The binder, an antibody Fv, covers a surface formed mostly of β-strands on a DUF4783 domain-containing protein from Bacteroidota. Phenylalanine and valine side chains make a hydrophobic patch there, accompanied by arginines, a histidine and several acidic residues.

Target sequence: MIIPILFFYSFSLFSLSDKTKDNIPEVIITAIKTGNAKELAKYFNQNVELVILNQEDVYSKAQAELIIKDFFAKNTPSDFSVLHQGGKEGARFAVGEIKTNNGNYRIFFLLKIINEQPYIHQFRVEKQ

Starting antibody: VH: EVQLVESGGGLVQPGGSLRLSCAASGFDIIEFYMHWVRQAPGKGLEWVASIDLLMGSTYYADSVKGRFTISADTSKNTAYLQMNSLRAEDTAVYYCARGDVAPTAPIDYWGQGTLVTVSS VL: DIQMTQSPSSLSASVGDRVTITCRASQSVSRRLAWYQQKPGKAPKLLIYSADERPSGVPSRFSGSRSGTDFTLTISSLQPEDFATYYCQQSRFGLFTFGQGTKVEIK

This is the structural model for those sequences.
């Protein structure tokens, strides 16, 4: 009499969705790299602080999209790479370098998690 | 525990030079603004210089541009202020300070200060 | 250059009083304004950031507000330990400008 009993323990898959807690969504990086202001703006908070060269204020999501679109039109990206990620749980930032047809810039952006969704609260662009 | 320890203050003659150091512990300076803020005896706070290592930017008050240089050594977790062509009006306590990069870089930790006296 | 003008330069008040200190920016600084408290012989301490946010550990009697380029620090019920000098500070464009300070004396 042999009865094989298989116990499957439900593992809490840490499944490495640690990426979703601490990591910057790849879609944001891709939107910056391709100059896709519309895609990037999907992640803007309803009010977002932009610091674009000599222009600094809090804008609505719609206004921020137009400003970023103008920046990408004048500075067409050819590459974007992340140099550093940091911050704390629920409030993460990244700094990267964007290469454009009009020179290189450093980009900082701050993400906050609201209702389990990432939103860009600050986006800064400075000439290198 | 966040700590900022300034050193390098002292007495110097007008036209002289001095280098201040700010040894940081409890955090990595690369992730923050680092500032120098001074206070002349009996006077208010005056911002002097800032460095943002991630963005590669330095900023100076007009009163010190061309004479002072802020820098940092991330391997030593230390910020510096090189002060050249010193004048009597540079006499102050010099604070090292840390600014949070988000949400708007408030200065959340200050050192205890180091005194610089510029006198003949 | 952004100038920060505080008023009054000094005031005297009694324990329990509501105290208001104002700071005016010469141009918009958005919400990039902070308030600091400094006691004699000590380094400053952060009280308010982003115009109206209070850090953990700062008593709830301290509050900040904004109306355009005018910013206000309010102490709702002044305590003996609130004797100090208060500074506003803006941080727009990577420049950090302090107001000249307001000395609060307890009667």
């Amino acid at each position: 009499m042999i009865i094989p009993i298989l116990f499957f323990y439900s593992f809490s898959l840490f499944s490495l969705s640690d990426k979703t807690k601490d990591n910057i969504p790849e879609v944001i990086i891709t939107a910056i790299k391709t100059g896709n202001a519309k895609e990037l703006a999907k992640y803007f908070n309803q009010n977002v602080e932009l610091v674009i060269l000599n222009q600094e204020d809090v804008y609505s999501k719609a206004q921020a999209e137009l400003i970023i679109k103008d920046f990408f039109a004048k500075n067409t990206p050819s590459d974007f790479s992340v140099l550093h990620q940091g911050g704390k749980e629920g409030a993460r930032f990244a700094v990267g370098e964007i290469k454009t047809n009009n020179g290189n810039y450093r980009i900082f952006f701050l993400l906050k998690i609201i209702n389990e969704q990432p939103y860009i609260h600050q986006f800064r662009v400075e000439k290198q | 525990e966040v700590q900022l320890v300034e050193s390098g203050g002292g007495l110097v003659q007008p036209g002289g030079s001095l280098r201040l150091s700010c040894a940081a512990s409890g955090f990595d300076i690369i992730e923050f603004y680092m500032h120098w803020v001074r206070q002349a005896p009996g006077k208010g706070l005056e911002w002097v210089a800032s460095i943002d290592l991630l963005m590669g930017s330095t900023y100076y008050a007009d009163s010190v541009k061309g004479r002072f240089t802020i820098s940092a050594d991330t391997s030593k977790n230390t910020a510096y202020l090189q002060m050249n062509s010193l004048r009597a009006e540079d006499t102050a306590v010099y604070y090292c300070a840390r600014g949070d990069v988000a949400p708007t870089a408030p200065i959340d930790y200050w050192g205890q200060g180091t005194l610089v006296t510029v006198s003949s | 250059d952004i100038q920060m003008t505080q008023s009054p330069s000094s005031l005297s008040a009694s324990v329990g009083d509501r105290v208001t200190i104002t700071c005016r920016a010469s141009q918009s600084v958005s919400r990039r304004l902070a308030w600091y408290q400094q006691k004699p012989g000590k380094a400053p301490k952060l009280l308010i950031y982003s115009a109206d946010e209070r850090p953990s550990g700062v008593p709830s009697r301290f509050s900040g507000s904004r109306s355009g380029t005018d910013f206000t620090l309010t102490i709702s019920s002044l305590q003996p330990e609130d004797f100090a000098t208060y500074y506003c500070q803006q941080s727009r464009f990577g420049l950090f400008t302090f107001g000249q300070g307001t000395k609060v004396e307890i009667k």

Every structure and outcome here is computed, and none comes from measurement. Antibody residues are marked heavy or light, and unmarked residues belong to the target. Numbering is sequential along each chain and follows no antibody scheme.

The first step combines heavy E31S with light R32N/R92T. Heavy Glu31 hydrogen-bonds to His84 and lies against Phe93, light Arg32 forms salt bridges with Glu49 and Glu56, and light Arg92 bonds to the Glu56 backbone. The variant ranks far worse, so the starting antibody remains the running best. It cannot be placed reliably on the target, leaving its contacts unknown. Removing positive charge opposite an acidic cluster is a plausible cause, though the three changes cannot be separated.

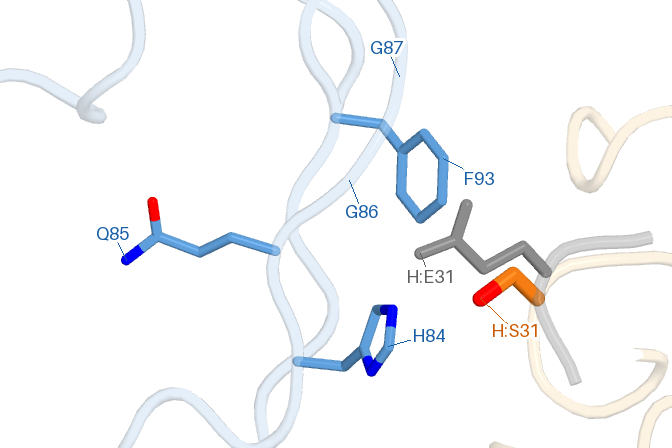
Heavy E31S, laid onto the earlier pose near His84 and Phe93, with the old side chain gray, the new one orange and target residues blue. In every panel, a dashed line is a polar contact in that particular model; only those that persist from model to model count as bonds in the text.

Step two, light S30W, replaces a serine that only grazes Asp57 and Val58. The change is predicted to strengthen binding and is carried forward. The tryptophan rests on Val58, probably burying nonpolar surface that serine is too small to cover. Salt bridges appear from heavy Asp100 to Lys88 and from light Arg92 to Asp57. The gain comes even though heavy Glu31 leaves Phe93, while Arg124 loses its bonds to heavy Tyr33 and heavy Asp52 and has the like charge of light Arg32 nearby.

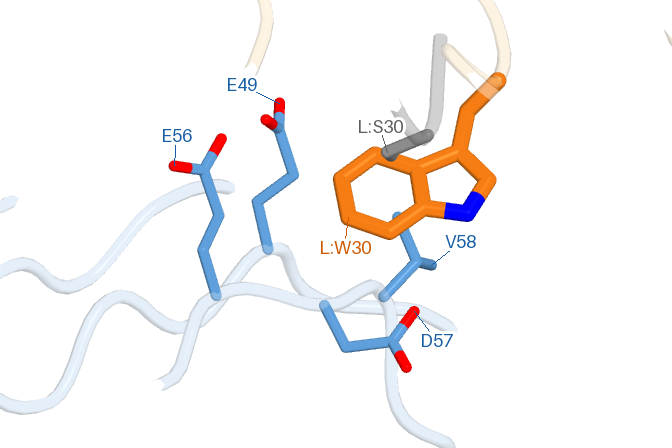
Light S30W beside Glu49, Glu56, Asp57 and Val58.

Heavy E31D/S57A, in step three, alters the hydrogen-bond partners of His84 and Glu126, respectively. The modelled interface deteriorates, and the pair is dropped. Aspartate keeps the bond to His84, but alanine has no hydroxyl to offer Glu126, and the Lys88 salt bridge disappears. Either the shorter acid or the missing hydroxyl could be responsible.

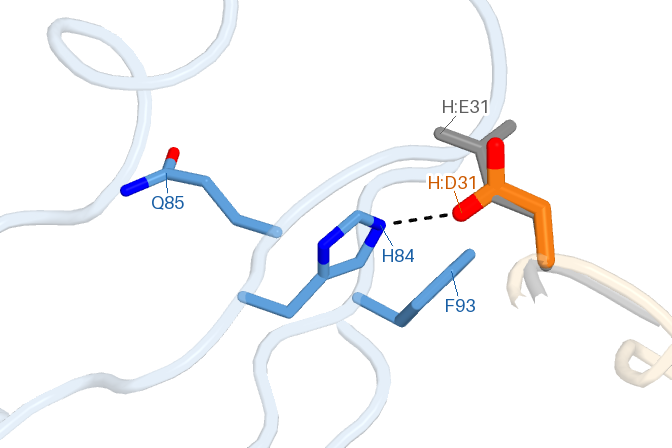
Heavy E31D with His84, Gln85 and Phe93.

Step four joins heavy P103S to light S91T. The heavy proline makes a backbone hydrogen bond with Gln122, while the light serine has no lasting contact. This design ranks better and becomes the running best. Heavy Ser103 preserves the bond, and light Thr91 stays off the target. Heavy Glu31 returns to Phe93 as heavy Ala102 leaves Leu110. The loops may settle more comfortably, but the contacts credit neither change in particular.

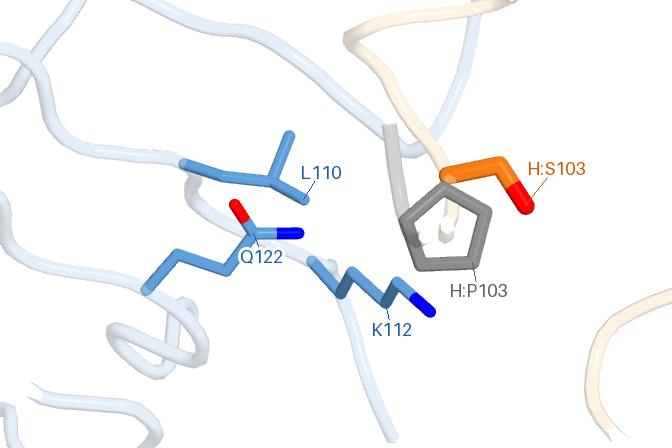
Heavy P103S near Leu110, Lys112 and Gln122.

In step five, light R31D reverses the charge of a residue with no persistent target contact. The variant is expected to be a weaker binder and is set aside. Aspartate likewise finds no partner, yet light Arg32 stops packing against Glu49, and both it and heavy Ser103 lose their bonds to Gln122. New heavy-chain contacts with Lys88, Ala91 and Arg124 apparently do not compensate. Added negative charge may unsettle a loop that faces acidic residues.

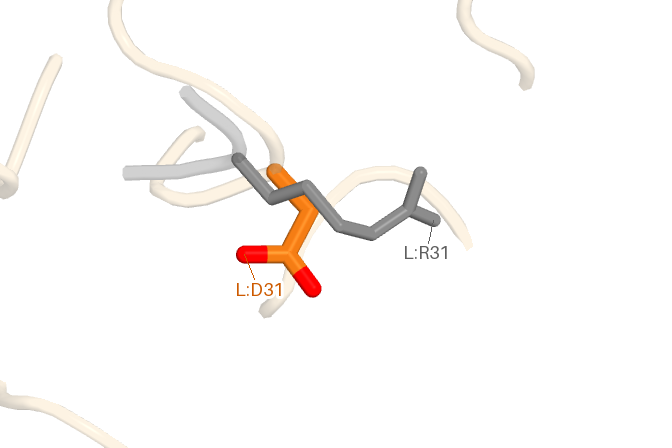
Light R31D, with no target residue close enough to draw.

Step six is heavy E31S/L54I. Both original residues touch His84 and Phe93, and the leucine also meets Val95 and makes a backbone hydrogen bond with Arg106. The pair is predicted to impair binding severely and is discarded. Serine still bonds to His84 and touches Phe93, and isoleucine covers Phe93, Val95 and Phe108. However, their packing against His84 is gone, as are the bonds to Arg106 and Gln122. Isoleucine branches closer to the backbone and may distort the loop, although its share of the loss is uncertain.

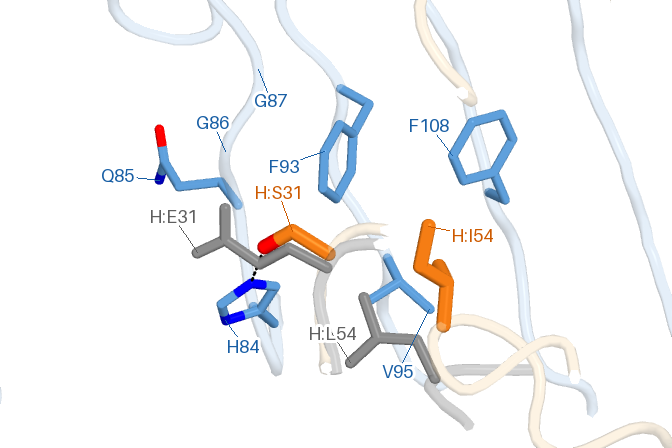
Heavy E31S/L54I among His84, Phe93, Val95 and Phe108.

Heavy S57P, step seven, removes the hydroxyl that bonds to Glu126. Predicted binding is about the same, and the running best stands. Proline merely brushes Glu126, and light Arg92 loses its bond to the Glu56 backbone. The serine's bond thus seems dispensable, which turns suspicion toward heavy E31D in step three.

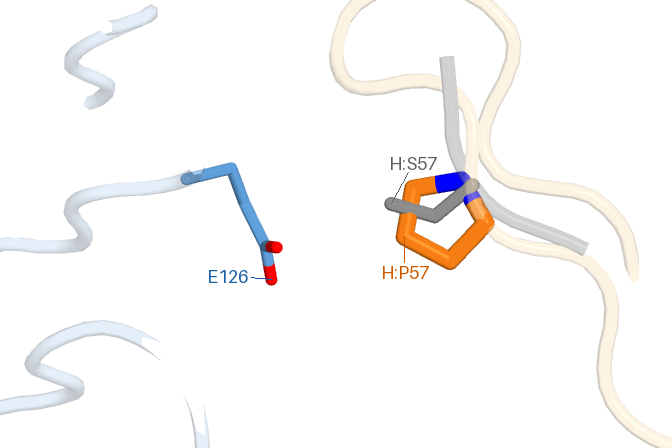
Heavy S57P next to Glu126.

Step eight combines heavy F32Y/G56L with light F93P. Neither heavy residue has a stable contact, whereas light Phe93 lies against Glu56 and makes a backbone hydrogen bond with it. The modelled interface improves, and all three changes are kept. Heavy Leu56 now leans on Arg106 and light Pro93 on Arg124, while heavy Tyr32 remains unengaged. Heavy Leu54 also reaches Phe108, and light Trp30 spreads onto Glu49 and Asp57, although heavy Met55 leaves Val95. Arginine has a hydrocarbon stem beneath its charged tip, and covering these stems may explain part of the joint gain.

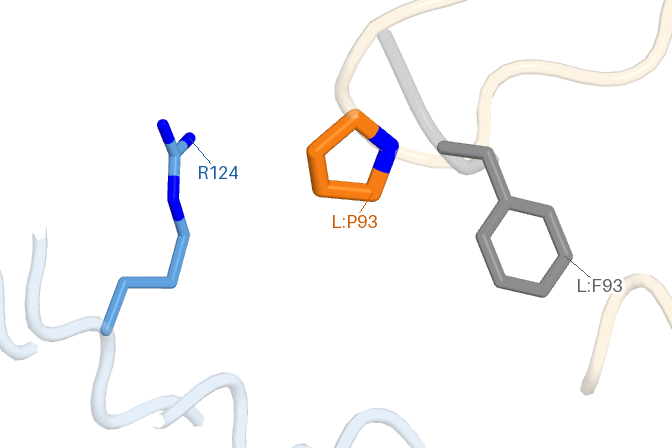
Light F93P beside Arg124, with the old binder laid onto the new pose.

In step nine, heavy V101L/S103N enlarges a valine that touches Phe93 and the serine that holds the backbone bond with Gln122. The result ranks worse and is not retained. Leucine still meets Phe93, but asparagine only skims Lys88 and Lys112, and Gln122 loses its bonds to both chains. The larger residues possibly prevent this heavy-chain loop from seating as before.

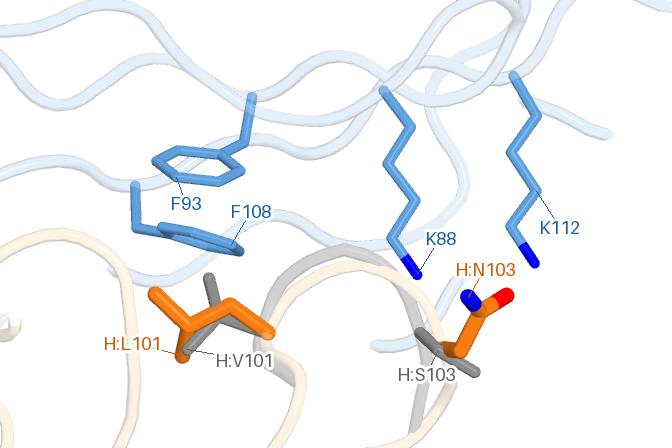
Heavy V101L/S103N with Lys88, Phe93, Phe108 and Lys112.

Step ten makes the single change heavy L54N, at a leucine now nestled among His84, Phe93, Val95 and Phe108. It is predicted to weaken binding, so leucine stays. Asparagine retains the backbone bond with Arg106 but packs against Val95 alone. The two side chains are similar in size, which suggests that nonpolar character matters: an amide gives up water on burial and gets little back from a hydrophobic patch.

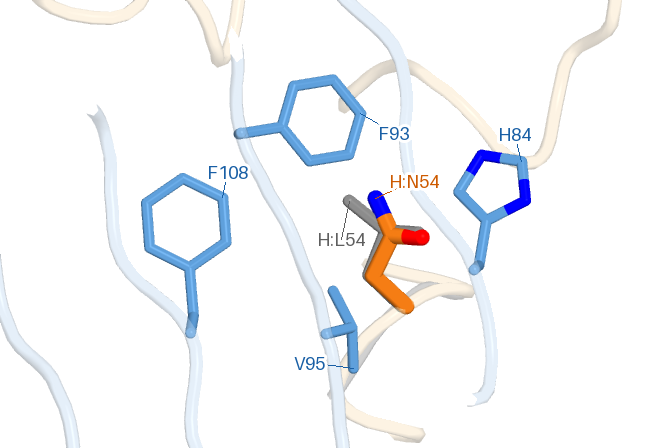
Heavy L54N facing His84, Phe93, Val95 and Phe108.

Heavy S57T, in step eleven, adds a methyl group to the serine bonded to Glu126. The ranking is essentially unchanged, and serine remains. Threonine makes only glancing contact with Glu126. As with proline, losing the bond costs little, perhaps because water can take its place.

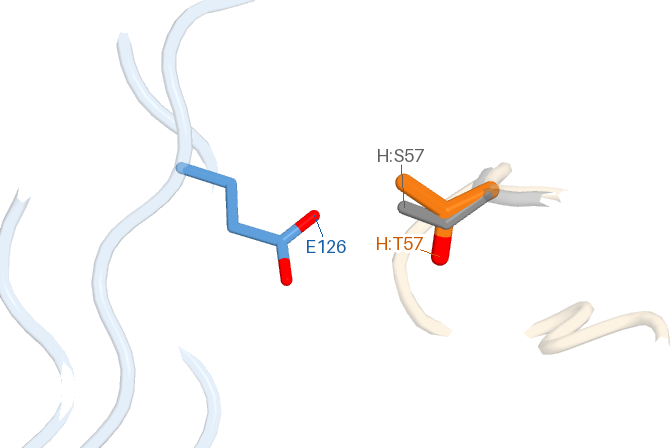
Heavy S57T near Glu126, with the old binder laid onto the new pose.

Step twelve, heavy D100E, lengthens the acid paired with Lys88. The variant is expected to bind about equally well and is not adopted. Glutamate forms the same salt bridge, presumably because the flexible lysine accommodates either length.

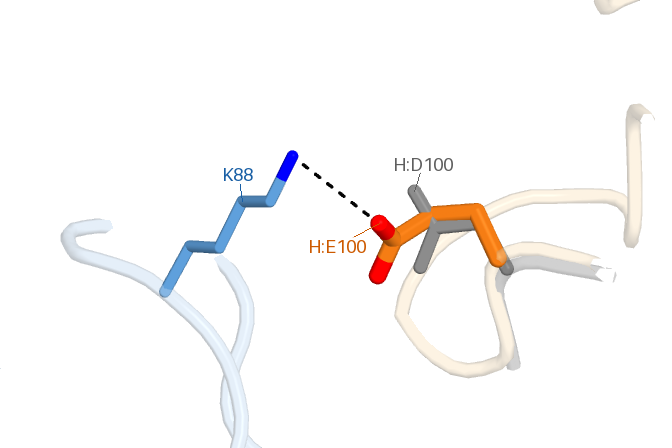
Heavy D100E opposite Lys88.

Step thirteen brings together heavy M55I/S57K and light R32L. The methionine lies across Arg106, Phe108, Arg124 and Glu126, the serine bonds to Glu126, and the light arginine engages Glu49 and Gln122. The modelled interface deteriorates sharply, and the running best is unchanged. In a shifted pose, isoleucine touches only Arg124 and leucine scarcely reaches Glu49, although lysine does form a salt bridge with Glu126. That new ion pair probably cannot repay the combined loss of methionine's reach and arginine's polar bonds.

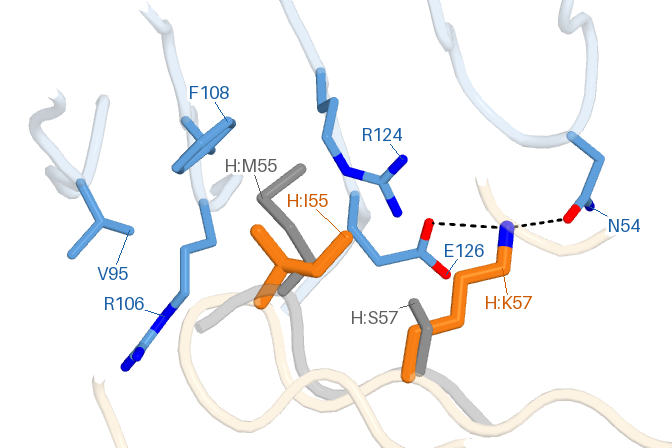
Heavy M55I/S57K with Arg106, Phe108, Arg124 and Glu126, the old binder laid onto the new pose.

In step fourteen, heavy I30Y replaces an isoleucine at the very edge of contact with His84. The design ranks about level with the running best, which is retained. Tyrosine does settle against His84, but the contacts do not explain why this brings no clear benefit.

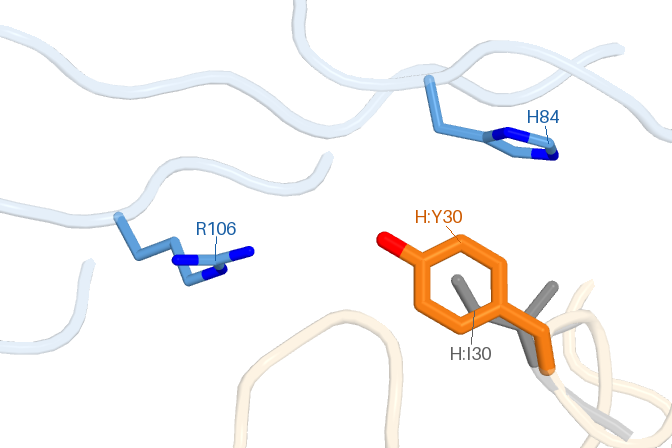
Heavy I30Y beside His84 and Arg106.

Step fifteen is heavy E31D/Y33W/L54R. The glutamate contacts His84 and Phe93, the tyrosine hydrogen-bonds to Arg124, and the leucine covers the hydrophobic patch. Together the changes are predicted to weaken binding greatly, and none is kept. Aspartate still bonds to His84, but tryptophan hardly meets Arg124, and heavy Ser103 loses Gln122. Arginine keeps the leucine's contacts except for His84, yet it places a charge on nonpolar surface, a likely cost among several.

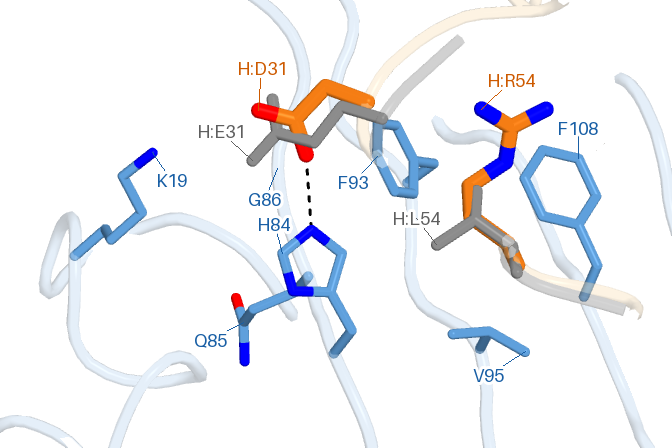
Heavy E31D/L54R among His84, Phe93, Val95 and Phe108.

The best design overall is the one from step eight, carrying heavy F32Y/G56L/P103S and light S30W/S91T/F93P. It ranks far better than the start, and its interface is predicted with confidence.

Final antibody: VH: EVQLVESGGGLVQPGGSLRLSCAASGFDIIEYYMHWVRQAPGKGLEWVASIDLLMLSTYYADSVKGRFTISADTSKNTAYLQMNSLRAEDTAVYYCARGDVASTAPIDYWGQGTLVTVSS VL: DIQMTQSPSSLSASVGDRVTITCRASQSVWRRLAWYQQKPGKAPKLLIYSADERPSGVPSRFSGSRSGTDFTLTISSLQPEDFATYYCQQTRPGLFTFGQGTKVEIK

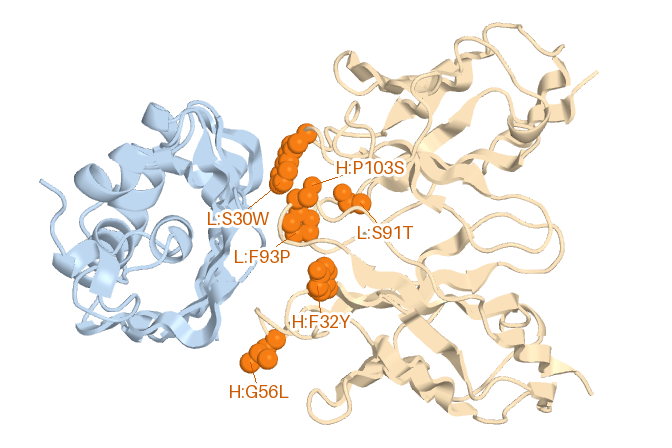
The final complex, with the target pale blue, the binder pale orange and side chains that differ from the start as orange spheres.

The predictions favor nonpolar cover for the target's hydrophobic patch and neighboring arginines. Heavy Leu54 spans His84, Phe93, Val95 and Phe108, and the long, flexible heavy Met55 extends to Arg106 and Arg124. Heavy Leu56 and light Pro93 add packing on those arginines, though their benefit is seen only within a group of changes. The clearest single gain is the large aromatic light Trp30 over Val58 and the adjoining acids.

Around this packing, the models favor complementary polar groups: light Arg32 and light Arg92 opposite Glu49 and Glu56, heavy Glu31 at His84, heavy Tyr33 and heavy Asp52 at Arg124 (both bonded again in the final model), and either acid at heavy position 100 for Lys88. Heavy position 103 suits a small residue that preserves the backbone bond with Gln122, a bond whose loss repeatedly accompanies poorer ranks. Heavy positions 30 and 57 appear tolerant. The predictions argue against a polar side chain at heavy position 54, an acid at light position 31 and, on the evidence of combined changes only, shortening heavy Glu31 or removing the light-chain arginines that face the acidic cluster.